The surface this binder covered was a run of helices studded with arginines and broken by a few hydrophobic patches. It belonged to BetI, an HTH-type transcriptional regulator from Hypericibacter. Every structure here was computed, and every change in binding was a model's judgement of the interface, never a measurement.

The target sequence was: MTLASRRRFRREELIDATITAIYEDGLKDTTLAGIGKRAGLSPALVNHYFDGKEALLEATMRRLLRNLGDDIARRLPAEPTPLGRLHAIIDGCFSRRHFLPESMVAWLTFWLEVRRNPRFARLQRILNHRFESNIMFALRQMVPEPLAADIFLGLTALIDGFWWAYALDAKRVQPAQARRLCRDYLASRLPPSALSKVGPSTIARPKRGLRPSSTRKARS

The starting design, a 91-residue minibinder, was: MEFLDELKEDIYEYVMYLPNFDDPKFRKFLKKMYKEFKKLVEKLKKIGDKEEAKEEILEFFEDYAEKMKQEFPDYSSLFEYLIKFVIEALE

Here is the predicted structure of the unmutated complex.
Amino acid sequence: MTLASRRRFRREELIDATITAIYEDGLKDTTLAGIGKRAGLSPALVNHYFDGKEALLEATMRRLLRNLGDDIARRLPAEPTPLGRLHAIIDGCFSRRHFLPESMVAWLTFWLEVRRNPRFARLQRILNHRFESNIMFALRQMVPEPLAADIFLGLTALIDGFWWAYALDAKRVQPAQARRLCRDYLASRLPPSALSKVGPSTIARPKRGLRPSSTRKARS
Amino acid sequence: MEFLDELKEDIYEYVMYLPNFDDPKFRKFLKKMYKEFKKLVEKLKKIGDKEEAKEEILEFFEDYAEKMKQEFPDYSSLFEYLIKFVIEALE
């Protein structure tokens, strides 16, 4: 193990311990000493890897942000249509890898601190803009801008609401249910033509042939 | 200038998760842009003027906006969101 990979491994152990500490003890009662004890490191050694509690909390939030982004990004190549890409975003938000009690409690905890902590505000800005660009890019391919903006607001409110409810009580929200309800919302707001699999937006050869566009049954 | 290092990290986290990053040509374009942005940041650290740095950074991304419109016309809205992010990050 190289020196750089050992340092990365130790930093990840401390981040994992931080998520657990927030979940079990709450942010107020989370200390560098407690985090170190969970990771088998002294407080002094923790400070070797992170310059204080604030730096470790920021690194923890950044890791959550990256994990979510990676999970969504992993799903996007399999989805050639704008609707399929919206489904991939929904699936990433409620994935078994990231829709976990500890992660959602950590997100809620950082959410509450955004107004008073510039480090967390910066990271929240990244999350907000990533959702906006990813969702709006897909929506603008299917509907006019005013409708796209309304759907974006509604969809993100649903996602946020399920994250919040799950953080407060994991038994209230089943991941499959959250995904289904978000998909149902999209289907209720999109015109029938946007829900069709026959479209010019596919980047690969469609498995079903492009039947003549003259058929009126789809009504487009 | 600590804000430049923070901006560099934030731009990375945003740009590398743009919706069409899985497009190889677009990914190459974004990686080239980020590499050039890192060089700009190192230059701006030597100058040490915060307001000049903000102007240079905005101009950099506006110039890349034109390149993106020309090379990737179907992705023009992604650039609009990038500029919006940069403007907010510089505030």
């Amino acid at each position: 193990m190289t020196l750089a990979s050992r340092r990365r491994f130790r930093r990840e152990e401390l981040i994992d311990a931080t998520i657990t500490a927030i979940y079990e003890d709450g942010l107020k009662d989370t200390t560098l000493a407690g985090i170190g004890k969970r990771a088998g490191l002294s407080p002094a050694l923790v400070n070797h890897y992170f310059d204080g509690k604030e730096a470790l909390l920021e690194a923890t939030m950044r890791r959550l942000l990256r994990n979510l982004g990676d999970d969504i990004a992993r799903r996007l190549p399999a989805e050639p249509t704008p609707l399929g890409r919206l489904h991939a975003i929904i699936d990433g938000c409620f994935s078994r890898r990231h829709f976990l009690p500890e992660s959602m409690v950590a997100w809620l905890t950082f959410w509450l601190e955004v107004r008073r902590n510039p480090r967390f505000a910066r990271l929240q800005r990244i999350l907000n803009h990533r959702f906006e660009s990813n969702i709006m890019f897909a929506l603008r391919q299917m509907v006019p801008e005013p409708l796209a903006a309304d759907i974006f607001l509604g969809l993100t409110a649903l996602i946020d609401g399920f994250w919040w409810a799950y953080a407060l009580d994991a038994k209230r929200v089943q991941p499959a249910q959250a995904r289904r309800l978000c998909r149902d919302y999209l289907a209720s707001r999109l015109p029938p033509s946007a829900l069709s699999k026959v479209g010019p937006s596919t980047i690969a050869r469609p498995k079903r042939g492009l039947r003549p566009s003259s058929t009126r049954k789809a009504r487009s | 200038m600590e804000f430049l290092d923070e901006l560099k990290e934030d731009i990375y986290e945003y740009v590398m998760y743009l919706p069409n990053f899985d497009d190889p040509k677009f990914r190459k374009f974004l990686k080239k842009m980020y590499k050039e942005f890192k060089k700009l940041v190192e230059k701006l650290k030597k100058i040490g003027d915060k307001e000049e740095a903000k102007e240079e950074i905005l101009e950099f991304f506006e110039d890349y906006a034109e390149k993106m419109k020309q090379e990737f016309p179907d992705y023009s809205s992604l650039f609009e969101y990038l500029i919006k992010f940069v403007i907010e990050a510089l505030e």

It met the target through its first helix, the loop after it, and its fourth helix. Each round mutated the best design so far, the current lead.

We begin with Glu9Asp/Glu13Ser, in the first helix. Glu9 had formed a salt bridge with target Arg62, while Glu13 bridged to target Arg66 and lay against Ile126. The sequence containing these mutations was predicted to bind more loosely. The binder shifted, and both shorter side chains made hydrogen bonds to target Arg62. Losing the salt bridges probably hurt, though the two effects could not be separated.

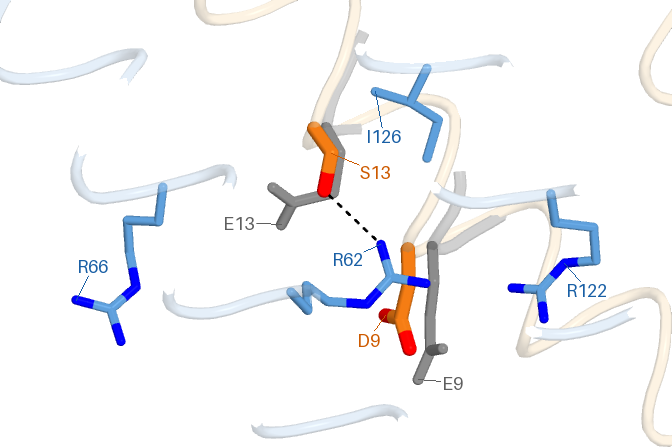
Glu9Asp/Glu13Ser near target Arg62, Arg66, Arg122 and Ile126, with old side chains gray, new ones orange and target residues blue. Only one of the repeated predictions is pictured each time, with dashes for its possible hydrogen bonds; some don't hold up in repeat predictions, and the text doesn't count them.

Next came Pro19Tyr, in the loop, where the proline had rested on target Ser133, Asn134 and Phe137. Carrying it, the binder was impaired in modelled binding. The tyrosine kept only Asn134, the pose moved, and binder Glu80 lost its salt bridge to target Arg140. A compact, rigid ring seemed to suit this spot better.

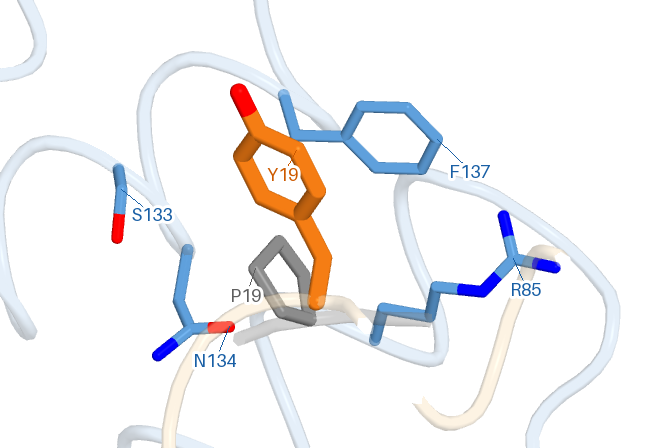
Pro19Tyr with target Arg85, Ser133, Asn134 and Phe137.

Glu6Asp/Glu13Phe altered two acids in the first helix, which had paired with target Arg122 and Arg66 respectively. Against the current lead, this variant lost heavily on predicted affinity. Asp6 still found salt bridges, to target Arg119 and Arg122, but Phe13 merely lay against Arg62, Leu65 and Arg66. The binder moved, and its Tyr14 and Tyr17 lost side-chain hydrogen bonds. The missing charge at position 13 was the likelier culprit.

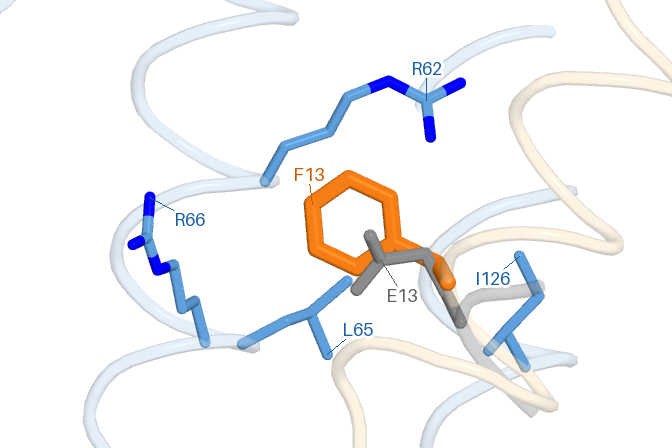
Glu13Phe among target Arg62, Leu65, Arg66 and Ile126.

Glu9Lys/Glu88Lys reversed the charges of the binder's partner for target Arg62 and of a fourth-helix residue hydrogen-bonded to target His129. The computed outcome was negative for binding. Lys9 now leaned on target Arg62 and Lys88 on Arg125, with neither polar link preserved. Setting positive charges beside arginines was plausibly part of the cost.

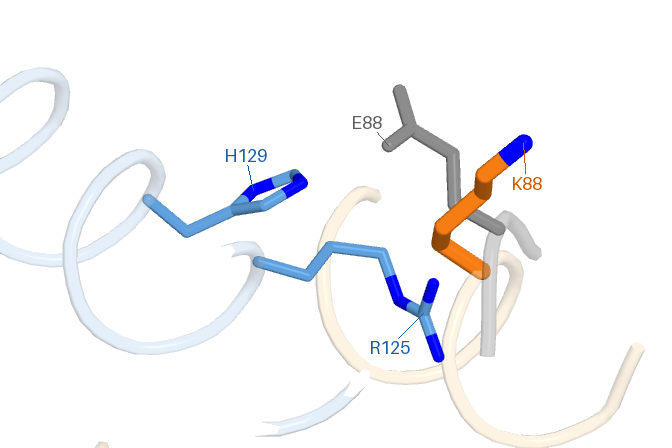
Glu88Lys beside target Arg125 and His129.

Then we had Lys84Ala, in the fourth helix. This lysine had lain along target His129 and formed a salt bridge with Glu132. The prediction was reduced binding. Alanine made no lasting contact, the binder shifted, and its Glu80 came away from target Arg140. Even on this basic surface, a positive charge apparently helped where it had an acidic partner.

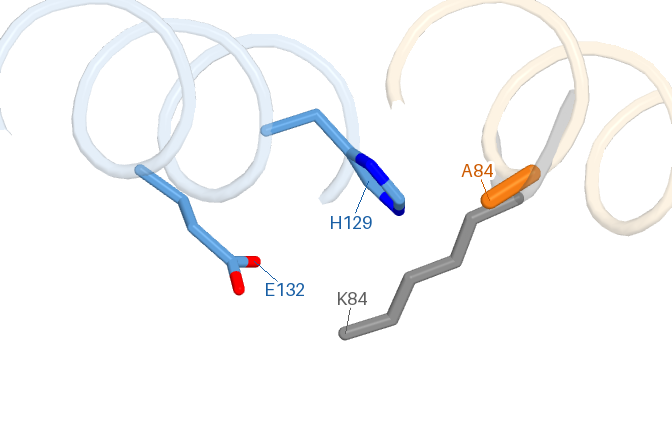
Lys84Ala opposite target His129 and Glu132.

Tyr12Leu/Leu78Phe changed a first-helix residue with no consistent target contact and a fourth-helix leucine resting on target Phe137. This sequence was expected to bind more loosely. Leu12 stayed clear of the target, while Phe78 touched both Ser133 and Phe137. The pose shifted, and binder Glu80 and Lys84 lost their salt bridges. The larger ring may have displaced the helix, though neither mutation was tested alone.

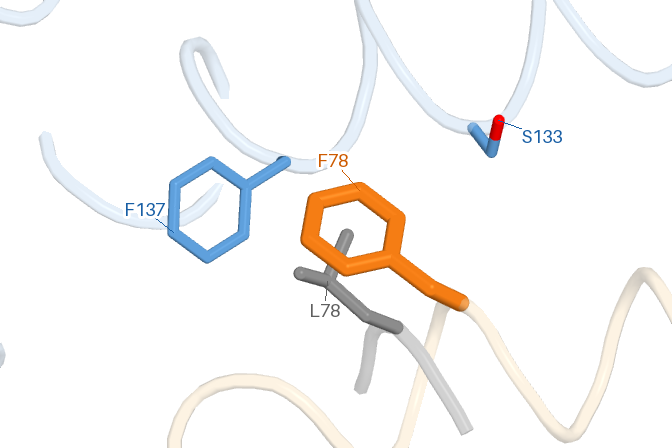
Leu78Phe next to target Ser133 and Phe137.

Glu13Tyr was a single mutation of the acid that lay between target Arg66 and Ile126. Carrying it, the binder was severely impaired in predicted binding. The tyrosine leaned on target Arg62 and hydrogen-bonded to Arg66, but left Ile126. A neutral hydrogen bond, it seemed, could not replace the salt bridge.

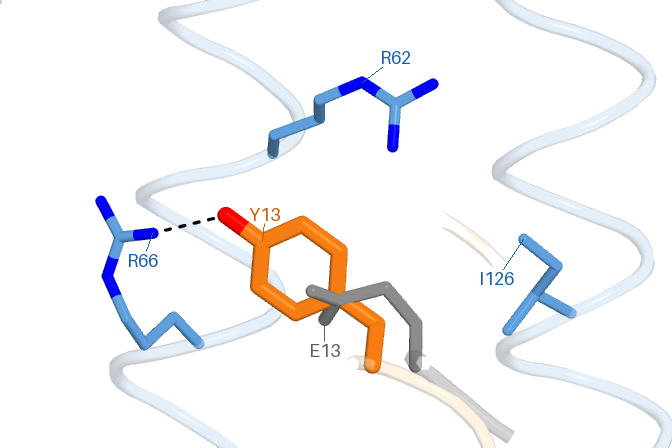
Glu13Tyr with target Arg62, Arg66 and Ile126.

Tyr81Phe/Ala89Met lay entirely in the fourth helix. Tyr81 had covered target Glu132, Ser133 and Met136 and hydrogen-bonded to Arg140, while Ala89 only grazed Arg125. This variant won on predicted affinity and became the current lead. In a shifted pose, Phe81 kept its neighbours and now packed against target Arg140. Met89 reached target Arg122, adding packing and a backbone hydrogen bond. Extra nonpolar contact could explain the gain, but the credit belonged to the pair.

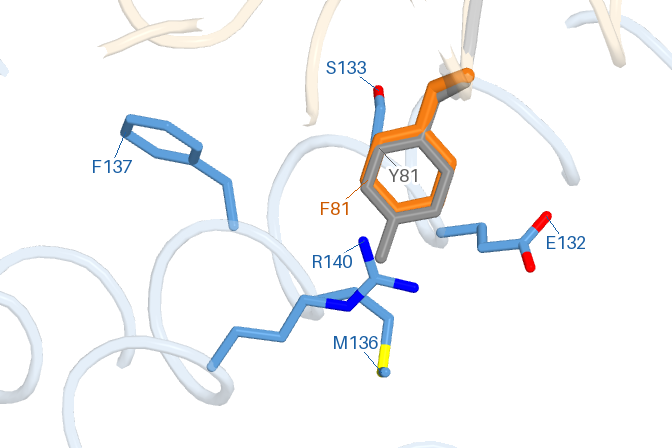
Tyr81Phe against target Glu132, Ser133, Met136, Phe137 and Arg140.

On that new background came Glu6Lys. The first-helix glutamate now sat near the like-charged target Glu58 and bridged to Arg119. The computed outcome was roughly flat for binding, so the lead stayed. Lys6 bridged to target Glu58 but sat near Arg119, presumably trading one attraction and repulsion for another.

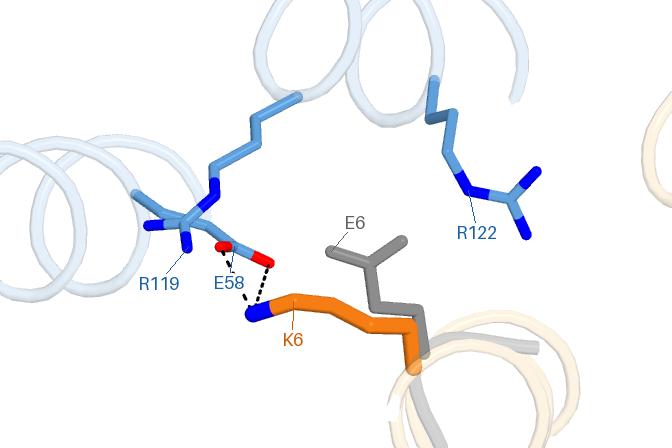
Glu6Lys near target Glu58, Arg119 and Arg122.

Asn20Pro changed a loop residue that lay on target Phe137. The prediction was enhanced binding, and this became the current lead. Proline kept that contact, while binder Phe21 gained contact with target Leu76, Tyr75 with Phe137, and Ser77 with Arg140. Because proline restricts the backbone, it may have held the loop in a shape that seated nearby residues better.

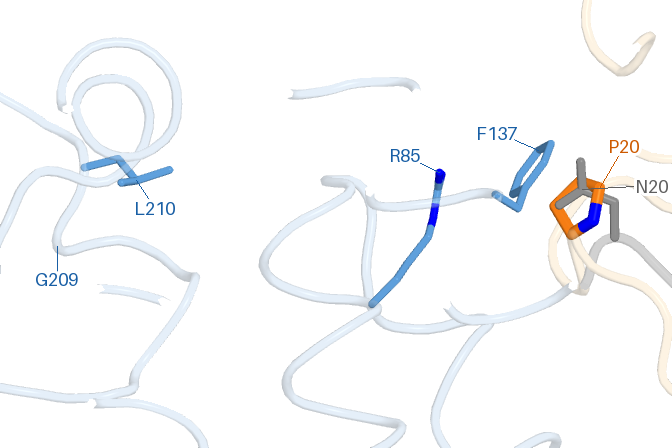
Asn20Pro with target Arg85, Phe137, Gly209 and Leu210.

The next round was Glu13Leu/Phe21Thr. In this lead, Glu13 bridged to target Arg66 and touched Leu65 and Ile126, while Phe21 in the loop covered target Ala73, Leu76 and Pro77. The sequence was predicted to bind far more loosely. Leu13 touched target Leu65 and Arg66 with no charge to offer, and Thr21 left its patch and only brushed Arg85. The pose moved, and binder Asp22 lost its bridge to that arginine. Either mutation could have contributed.

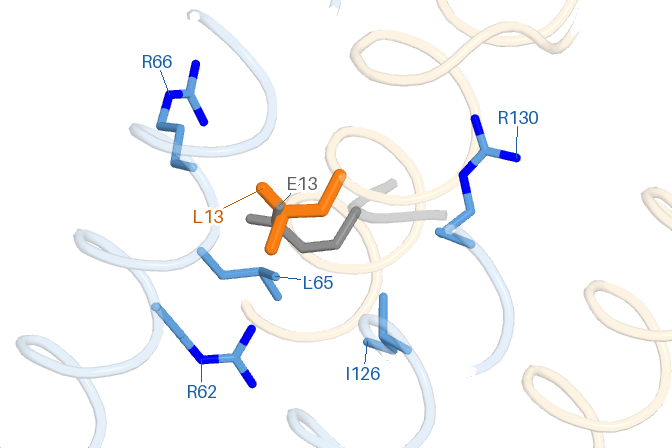
Glu13Leu among target Arg62, Leu65, Arg66, Ile126 and Arg130.

Glu6Trp/Leu7Arg took us to the start of the first helix, where Glu6 sat near target Glu58 and Leu7 scarcely reached Arg122. Carrying both, the binder was essentially unchanged in modelled binding, and the lead stood. Trp6 settled on target Arg122 and Ile126, but Arg7 approached the like-charged Arg62, which lost its bridge to binder Glu9. Gains and losses may have cancelled.

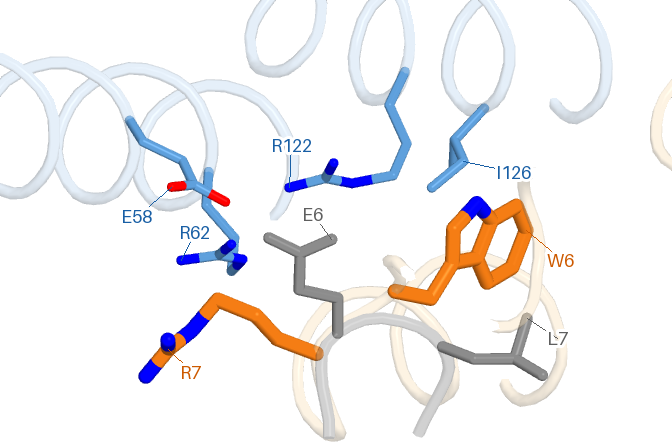
Glu6Trp/Leu7Arg near target Glu58, Arg62, Arg122 and Ile126.

Then came Glu13Leu by itself, replacing the partner of target Arg66 while leaving binder Phe21 in place. Against the current lead, it lost badly on predicted affinity. Leucine kept only nonpolar contact with target Arg66, and binder Ser77 and Phe81 drew away from Arg140. This mutation alone sufficed for a large loss, pointing again to the salt bridge.

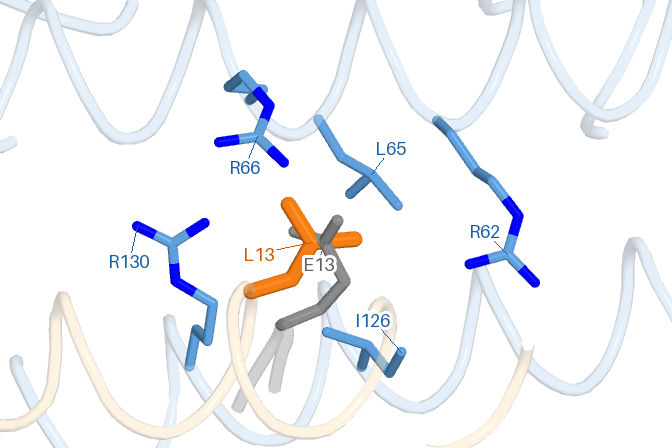
Glu13Leu with target Arg62, Leu65, Arg66, Ile126 and Arg130.

Glu13Ile/Phe21Leu put branched hydrophobic side chains in place of the acid facing target Arg66 and the ring over Ala73, Leu76 and Pro77. The computed outcome was strongly negative for binding. Ile13 touched target Arg62, Leu65 and Arg66, and Leu21 retained only Leu76. The missing charge could account for this, so the cost of shrinking position 21 remained uncertain.

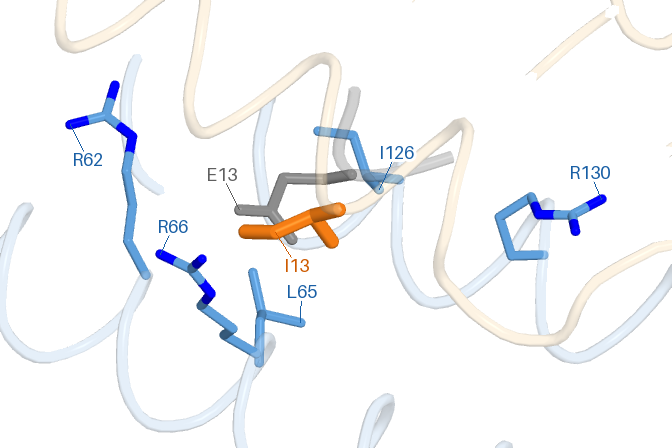
Glu13Ile among target Arg62, Leu65, Arg66, Ile126 and Arg130.

Asp22Phe/Met89Phe replaced a loop acid bridged to target Arg85 and the methionine resting on target Arg122 and Ile126. The prediction was sharply reduced binding. Phe22 hardly reached Arg85, Phe89 kept only Arg122, and binder Pro20 lifted off target Phe137. The lost bridge and a stiffer side chain at position 89 were both plausible causes.

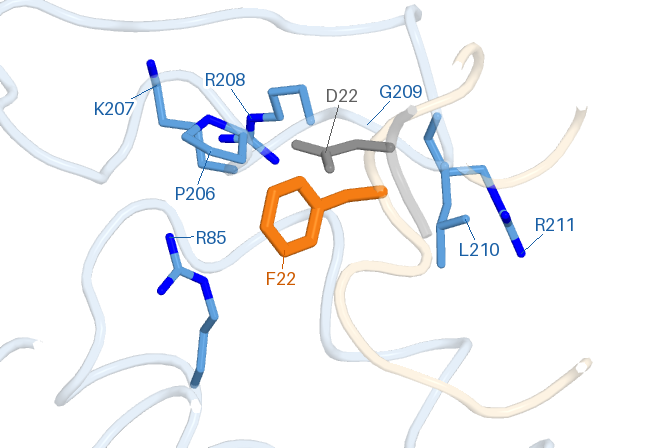
Asp22Phe with target Arg85 and the stretch from Pro206 to Arg211.

The best design overall therefore carried Asn20Pro/Tyr81Phe/Ala89Met. It was predicted to bind better than the start, with a confidently modelled interface.

Its sequence was: MEFLDELKEDIYEYVMYLPPFDDPKFRKFLKKMYKEFKKLVEKLKKIGDKEEAKEEILEFFEDYAEKMKQEFPDYSSLFEFLIKFVIEMLE

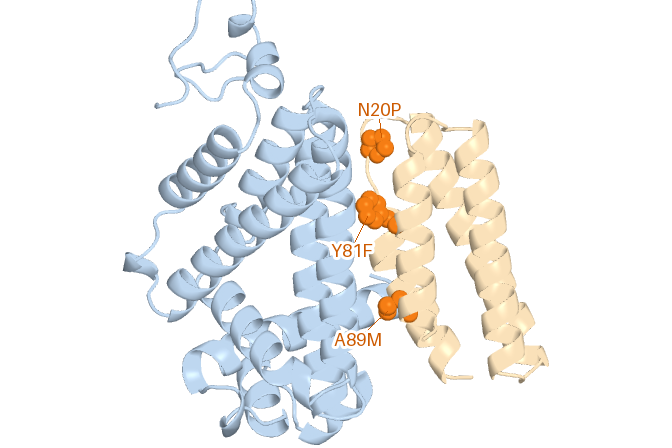
The final complex, with the target pale blue, the binder pale orange and side chains that differ from the start as orange spheres.

So what did this target want? Above all, the predictions favored glutamate at binder position 13, facing target Arg66, since every variant lacking it fared worse. They also favored Lys84 opposite target Glu132. Binder Glu9 and Asp22, paired with target Arg62 and Arg85, looked worth keeping, although they were changed only in combination.

Around those charges, the predictions favored prolines at binder positions 19 and 20 on target Phe137, and Phe81 together with Met89 in the fourth helix. Less directly, they supported an aromatic ring at 21 and leucine at 78. Binder Asp10, Tyr14, Tyr17 and Phe85 also carried the interface but went untested, while position 6 appeared tolerant. What the predictions discouraged was trading a paired acid for a neutral or positive side chain, most clearly at 13, and putting larger rings at 19 or 78 beside target Phe137.